The starting design is a helical minibinder of 81 residues, and it finds no well-defined seat on its target, tetratricopeptide repeat protein 32. All structures and changes in binding described here are predictions, not measurements.

Target sequence: MEDENSQLLDSAHSEFNKRNFDQAEDLYTKLISSCLQSRDCEPCKLATAYNNRGQIKYFRVDFYEAMEDYTSAIKTDCQFSVPFYNRGLIRYRLGFFEDAKSDFQQALKLDADFEDAKVSLQQTLLDQQEKINRGY

Starting binder: ISEEEIRRMFERALEIIEEKEEEVEEGLEEIDEEEDGDSEEAELRRAVLRLDLAAYYSRFVAEIIGIFVFNLAFLLAAANQ

A model of the two together, with the target as the first chain:
Amino acid sequence: MEDENSQLLDSAHSEFNKRNFDQAEDLYTKLISSCLQSRDCEPCKLATAYNNRGQIKYFRVDFYEAMEDYTSAIKTDCQFSVPFYNRGLIRYRLGFFEDAKSDFQQALKLDADFEDAKVSLQQTLLDQQEKINRGY
Amino acid sequence: ISEEEIRRMFERALEIIEEKEEEVEEGLEEIDEEEDGDSEEAELRRAVLRLDLAAYYSRFVAEIIGIFVFNLAFLLAAANQ
Repeated sequence: MEDENSQLLDSAHSEFNKRNFDQAEDLYTKLISSCLQSRDCEPCKLATAYNNRGQIKYFRVDFYEAMEDYTSAIKTDCQFSVPFYNRGLIRYRLGFFEDAKSDFQQALKLDADFEDAKVSLQQTLLDQQEKINRGY
Repeated sequence: ISEEEIRRMFERALEIIEEKEEEVEEGLEEIDEEEDGDSEEAELRRAVLRLDLAAYYSRFVAEIIGIFVFNLAFLLAAANQ
């Protein structure tokens, strides 16, 4: 059971790295379903599966569905910085600057060397200030 | 990765843009319905909403172009198989 979930995760990662996103999504979904049913999974593996499935949905422009998976990754392992950054990116692009700022700040709190989150936070603050300068 | 999948990606992006357009249209209609809806302050508020929409287009289009370029590289790789 542990070996089966580890093999599913390894296979999903392999397909994801090959950019076989349909196959990777199926495998991450099988892993997630298995973990939820058995309740016998390491939180880091389950959170990774959620995050990576969210990234696949992001590349399809399924932004709200991607955010649901990133949120599930955060709930599963709140010490995992990457899904905060990924959710923040979508929130920034949709114009939810306060929510994006909060996500980028949390990613940096968990990993102070997260350069992409630093850059994205700076851009969010600039765009938010520009919106205020326009009068709202 | 197929041509149909890329078309559906643009359709999803258009839906998200249309939601923002509708939000701005509703804001403009709310200003029109106010008793002071022809005031100088109301016109400034309309201008702010329109500028917000313009900034939204610029930010969102840049993200969509990036996703499209990413998927175009994947599509070309698949076509060579």

Each variant alters the binder and is compared with the reference, the best design so far.

Q: Does lysine in place of Glu63, in the binder's second helix, make a better binder than the start?

A: No, it is predicted to be poorer, and the start remains the reference. The charge flips from negative to positive, but neither design docks reliably, so contacts cannot explain the loss.

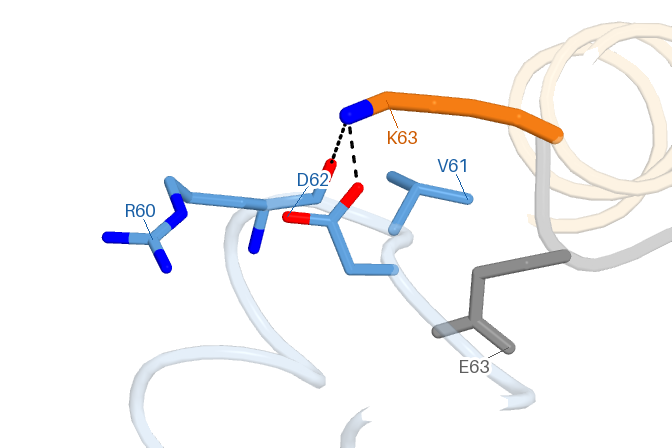
Lysine (orange) in place of Glu63 (gray) near target Arg60, Val61 and Asp62 (blue), with the old binder laid onto the new pose. Throughout, dashed lines are the polar contacts of just the one model drawn; the description keeps to bonds found in a majority of the models.

Q: Are glutamate in place of Leu28, glycine in place of Ala55 and histidine in place of Phe70 favourable or unfavourable together?

A: Unfavourable, by prediction, so all are dropped. The binder's placement stays uncertain. Losing hydrophobic side chains from both helices, or loosening the second with glycine, could be responsible.

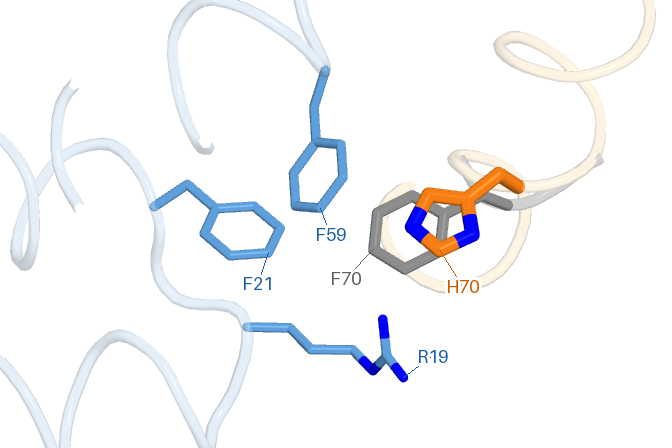
Histidine in place of Phe70, with target Arg19, Phe21 and Phe59.

Q: What is the likely effect of isoleucine in place of Leu28, alanine in place of Leu51 and leucine in place of Phe74?

A: A predicted gain in binding, making this the reference. The binder now has a defined seat. On the second helix, Leu74 rests against target Arg19 and Ala51 grazes target Arg134, while Ile28 in the first helix makes no lasting contact. Smaller side chains may let the second helix settle, but no single change can be credited.

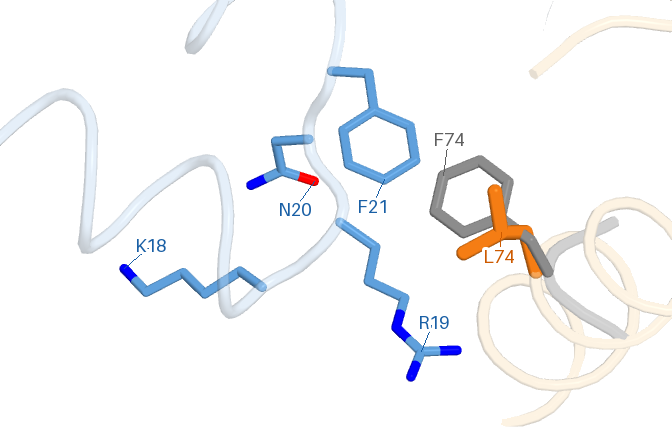
Leucine in place of Phe74, with target Lys18, Arg19, Asn20 and Phe21.

Q: Does aspartate in place of Glu63, with methionine in place of Phe70, improve on the reference?

A: No, modelled binding is poorer, and neither is kept. In the reference, Glu63 hydrogen-bonds to target Tyr58 and forms a salt bridge with target Arg93, while Phe70 lies against target Arg19, Phe21 and Phe59. The variant has no dependable placement. Aspartate may be too short, or methionine a poor substitute for a flat ring.

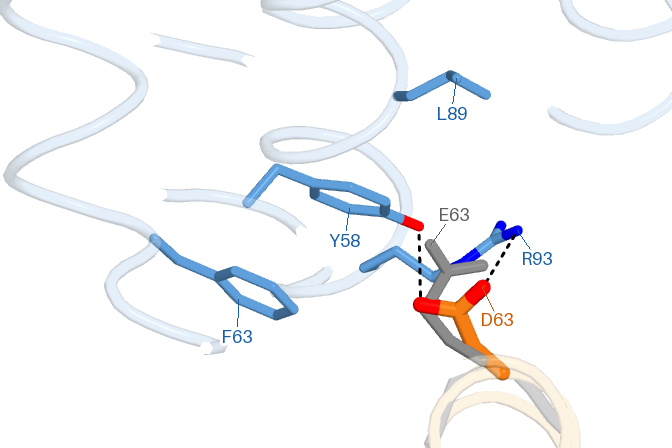
Aspartate in place of Glu63, with target Tyr58, Phe63, Leu89 and Arg93.

Q: Is valine in place of Ile16, with methionine in place of Phe70, favourable or unfavourable?

A: Unfavourable, as computed, so the reference stands. Ile16, in the first helix, normally meets target Phe63. With it shortened and the Phe70 ring gone, docking becomes uncertain. Weaker hydrophobic packing at either site is a plausible cause.

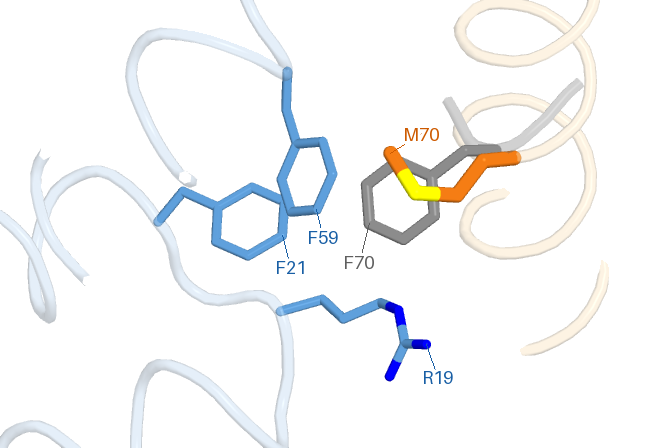
Methionine in place of Phe70, with target Arg19, Phe21 and Phe59.

Q: What should we expect from alanine in place of Val48, in the second helix?

A: A predicted gain, which is carried forward. Val48 leans on target Arg134, whereas Ala48 and Ala51 both lie against target Tyr136. The small methyl group may make room for that ring, apparently outweighing a lost salt bridge between binder Asp52 and target Arg134.

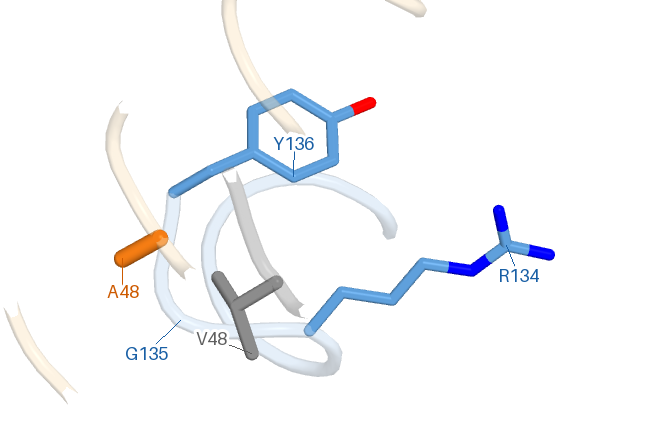
Alanine in place of Val48, with target Arg134, Gly135 and Tyr136.

Q: Is the binder better with histidine in place of Ala13, in the first helix?

A: No, it is predicted to be far poorer, and alanine stays. Ala13 just brushes target Val61, and with histidine the binder loses its defined seat. There is probably too little room for a polar ring.

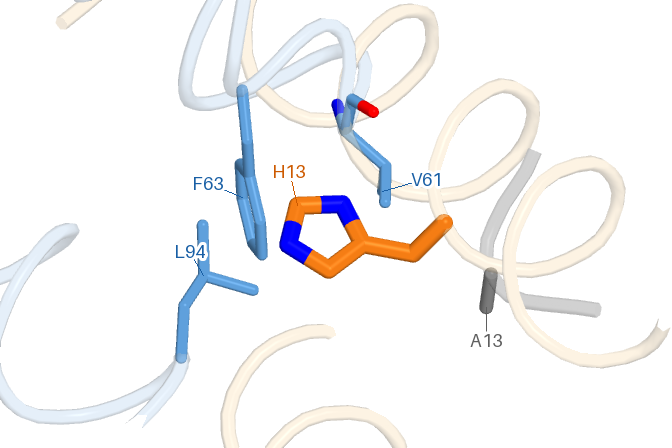
Histidine in place of Ala13, laid onto the earlier pose, with target Val61, Phe63 and Leu94.

Q: Is glutamate in place of Arg12, in the first helix, favourable or unfavourable?

A: Strongly unfavourable in the prediction, so arginine stays. Arg12 lies along target Val61 and pairs with the negative charge of target Asp62. Glutamate would set acid against acid, which may explain why no clear placement survives.

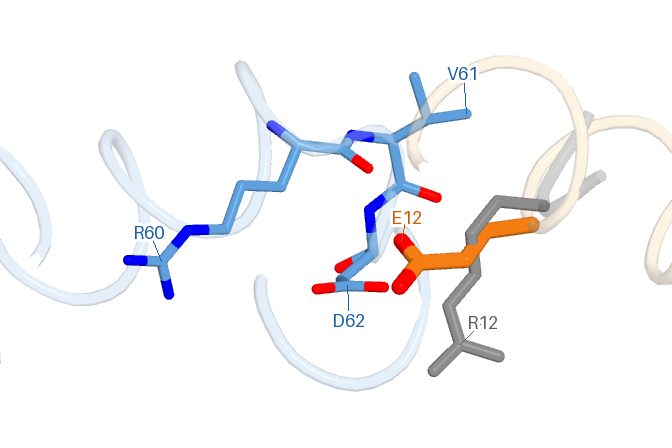
Glutamate in place of Arg12, laid onto the earlier pose, with target Arg60, Val61 and Asp62.

Q: What is the likely effect of phenylalanine in place of Tyr56, in the second helix?

A: A computed gain, giving a new reference. Both rings press against target Leu94, so the contacts do not explain the difference. Shedding the hydroxyl may suit this nonpolar neighbour.

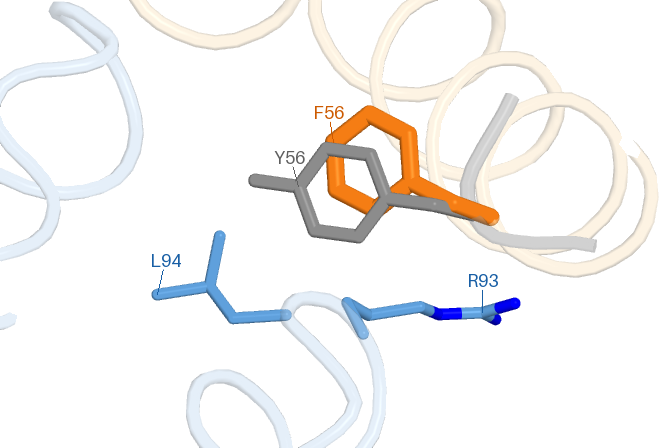
Phenylalanine in place of Tyr56, with target Arg93 and Leu94.

Q: Do lysines in place of Arg8 and Arg12 make a better binder?

A: No, the designs are predicted to be on par, and the arginines remain. Position 8 loses a faint contact with target Asp62. Lys12 keeps the packing on target Val61 and the salt bridge to Asp62, though not the one to target Glu65. A positive charge near Asp62 seems to be what matters.

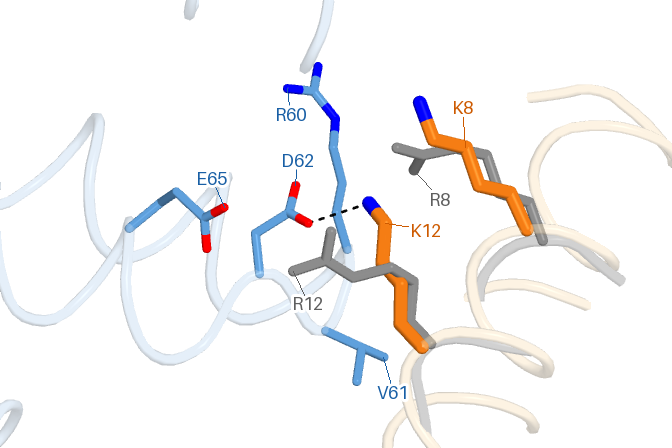
Lysines in place of Arg8 and Arg12, with target Arg60, Val61, Asp62 and Glu65.

Q: Is leucine in place of Phe60, in the second helix, favourable or unfavourable?

A: Neither; it looks neutral in the prediction, and Phe60 stays. The ring sits against target Phe63 and Leu94, while leucine only skims these and target Arg93. This site apparently tolerates a smaller hydrophobic group.

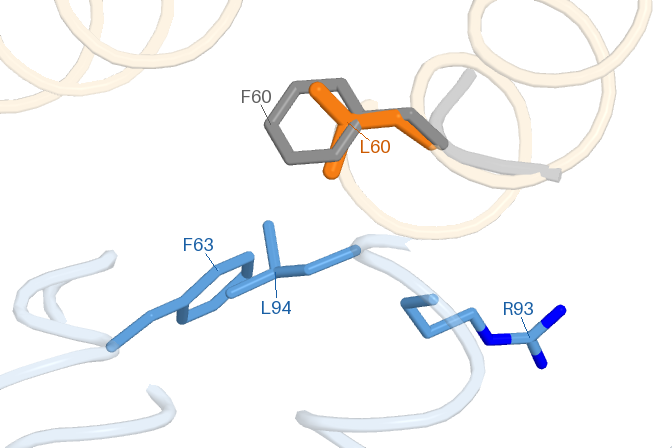
Leucine in place of Phe60, with target Phe63, Arg93 and Leu94.

Q: What is glutamine in place of Ile64, in the second helix, likely to do?

A: It brings a large predicted loss and is discarded. Ile64 covers target Val61 and Phe63, whereas glutamine hydrogen-bonds to target Arg93. Binder Ala51 and Asp52 also leave target Tyr136, and binder Arg59 loses its backbone hydrogen bond to Arg93. The new polar bond seems a poor trade for hydrophobic packing.

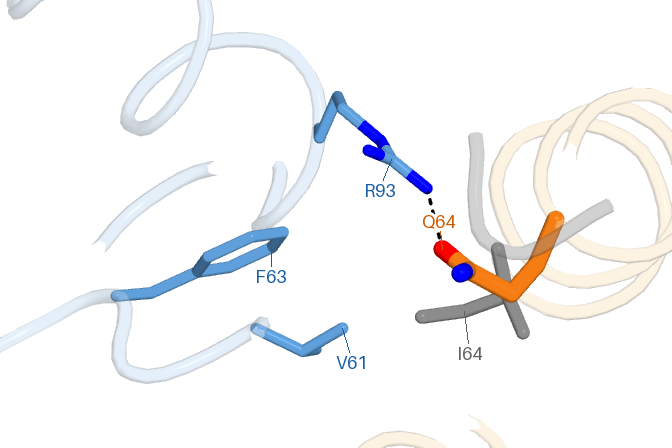
Glutamine in place of Ile64, with target Val61, Phe63 and Arg93.

Q: Does threonine in place of Ser2, with proline in place of Ala62, improve on the reference?

A: Yes, modelled binding is better, and both are kept. Position 2, in a loop, has no lasting target contact either way, and Pro62 gives up alanine's light touch on target Arg93. Binder Arg12 gains a hydrogen bond to the backbone of target Arg60 and loses its salt bridge to target Glu65. Proline usually strains a helix and might adjust the second one here, but the cause is unclear.

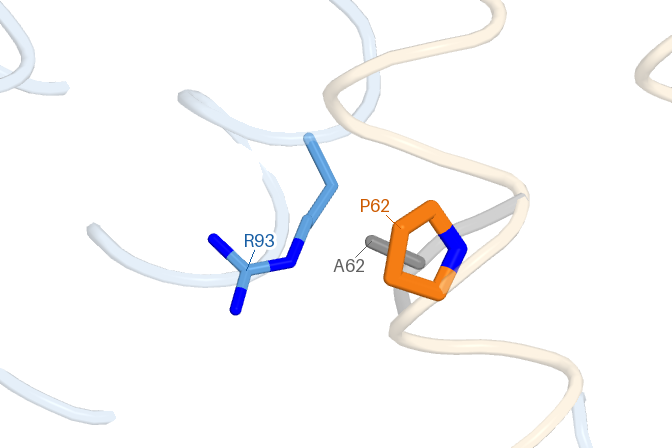
Proline in place of Ala62, with target Arg93.

Q: Is phenylalanine in place of Ala48 favourable or unfavourable?

A: Unfavourable, by prediction, so Ala48 stays. The ring meets target Gly135 instead of Tyr136. Binder Asp52 gains a salt bridge to target Lys131, and binder Phe56 gains packing on target Leu94, without making up the loss. Since alanine outdoes both valine and phenylalanine, small size appears to suit this spot.

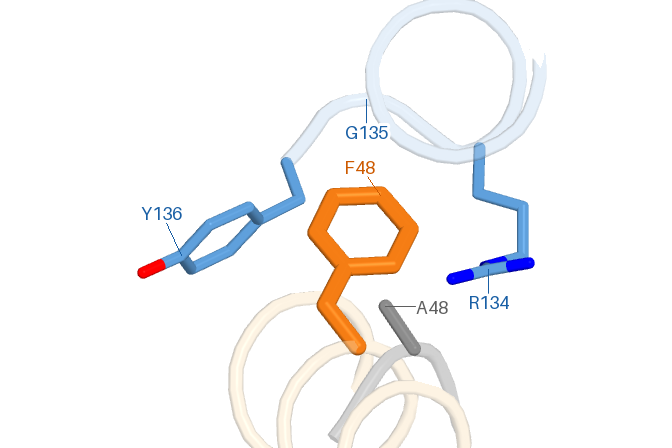
Phenylalanine in place of Ala48, with target Arg134, Gly135 and Tyr136.

Q: What is the likely effect of alanine in place of Glu63?

A: A large computed loss, so glutamate remains. Alanine touches target Arg93 and Leu94 but can form neither the hydrogen bond to target Tyr58 nor the salt bridge to Arg93. The binder shifts, and new contacts, including a salt bridge from its Glu5 to target Arg19, do not compensate. Glu63 seems to anchor the arrangement.

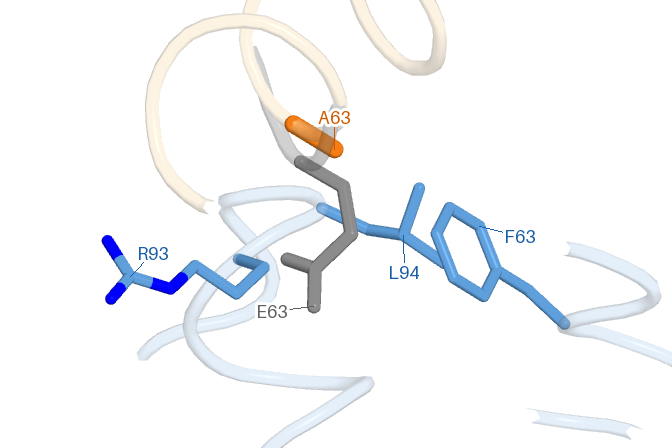
Alanine in place of Glu63 near target Phe63, Arg93 and Leu94, with the old binder laid onto the new pose.

Q: Is the binder better with serine in place of Glu5 and arginine in place of Ser58?

A: No, predicted binding is about the same, and the reference stands. In the first helix, serine removes a negative charge close to target Asp22. In the second, Arg58 reaches the target where Ser58 does not, pairing with target Glu130 but nearing the positive target Arg134. These effects may cancel, or each may be small.

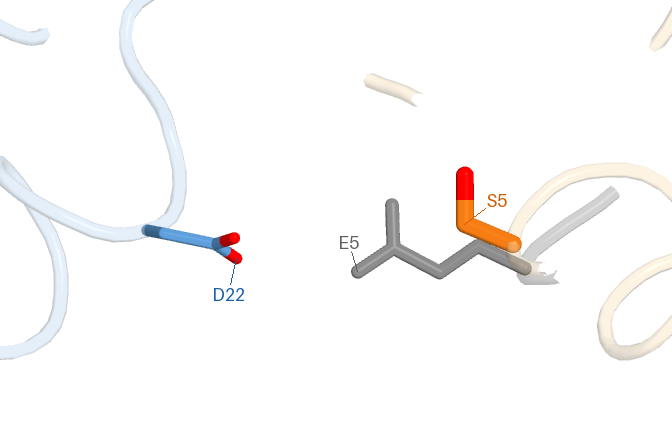
Serine in place of Glu5, with target Asp22.

The best design overall carries Thr2, Ile28, Ala48, Ala51, Phe56, Pro62 and Leu74. It is predicted to bind far better than the start, with a well-defined interface.

Final binder: ITEEEIRRMFERALEIIEEKEEEVEEGIEEIDEEEDGDSEEAELRRAALRADLAAFYSRFVPEIIGIFVFNLALLLAAANQ

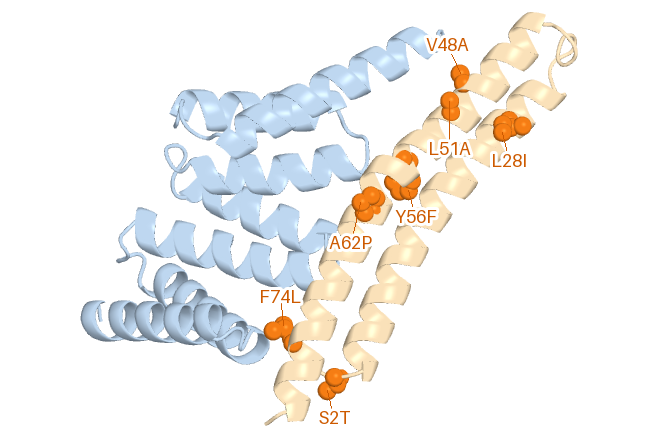
The whole final complex, with the target pale blue, the binder pale orange and side chains that differ from the start as orange spheres.

The predictions favour a binder that covers the target's hydrophobic patch around Phe59, Val61, Phe63 and Leu94. Binder Met9, Ile16, Phe60, Ile64 and Ile67 do this, with leucine tolerated at 60, while binder Phe70 and Leu74 extend the packing to target Arg19 and Phe21.

Around that patch, they favour glutamate at binder position 63, facing target Tyr58 and Arg93, and arginine or lysine at 12, facing target Asp62. Binder Arg59 and Asn71 add hydrogen bonds to the target backbone. Alanine suits binder positions 13 and 48, and phenylalanine is preferred to tyrosine at 56. The changes to avoid, by these predictions, are bulk at 13 or 48, an acid at 12, a polar side chain at 64 and removal of the glutamate at 63.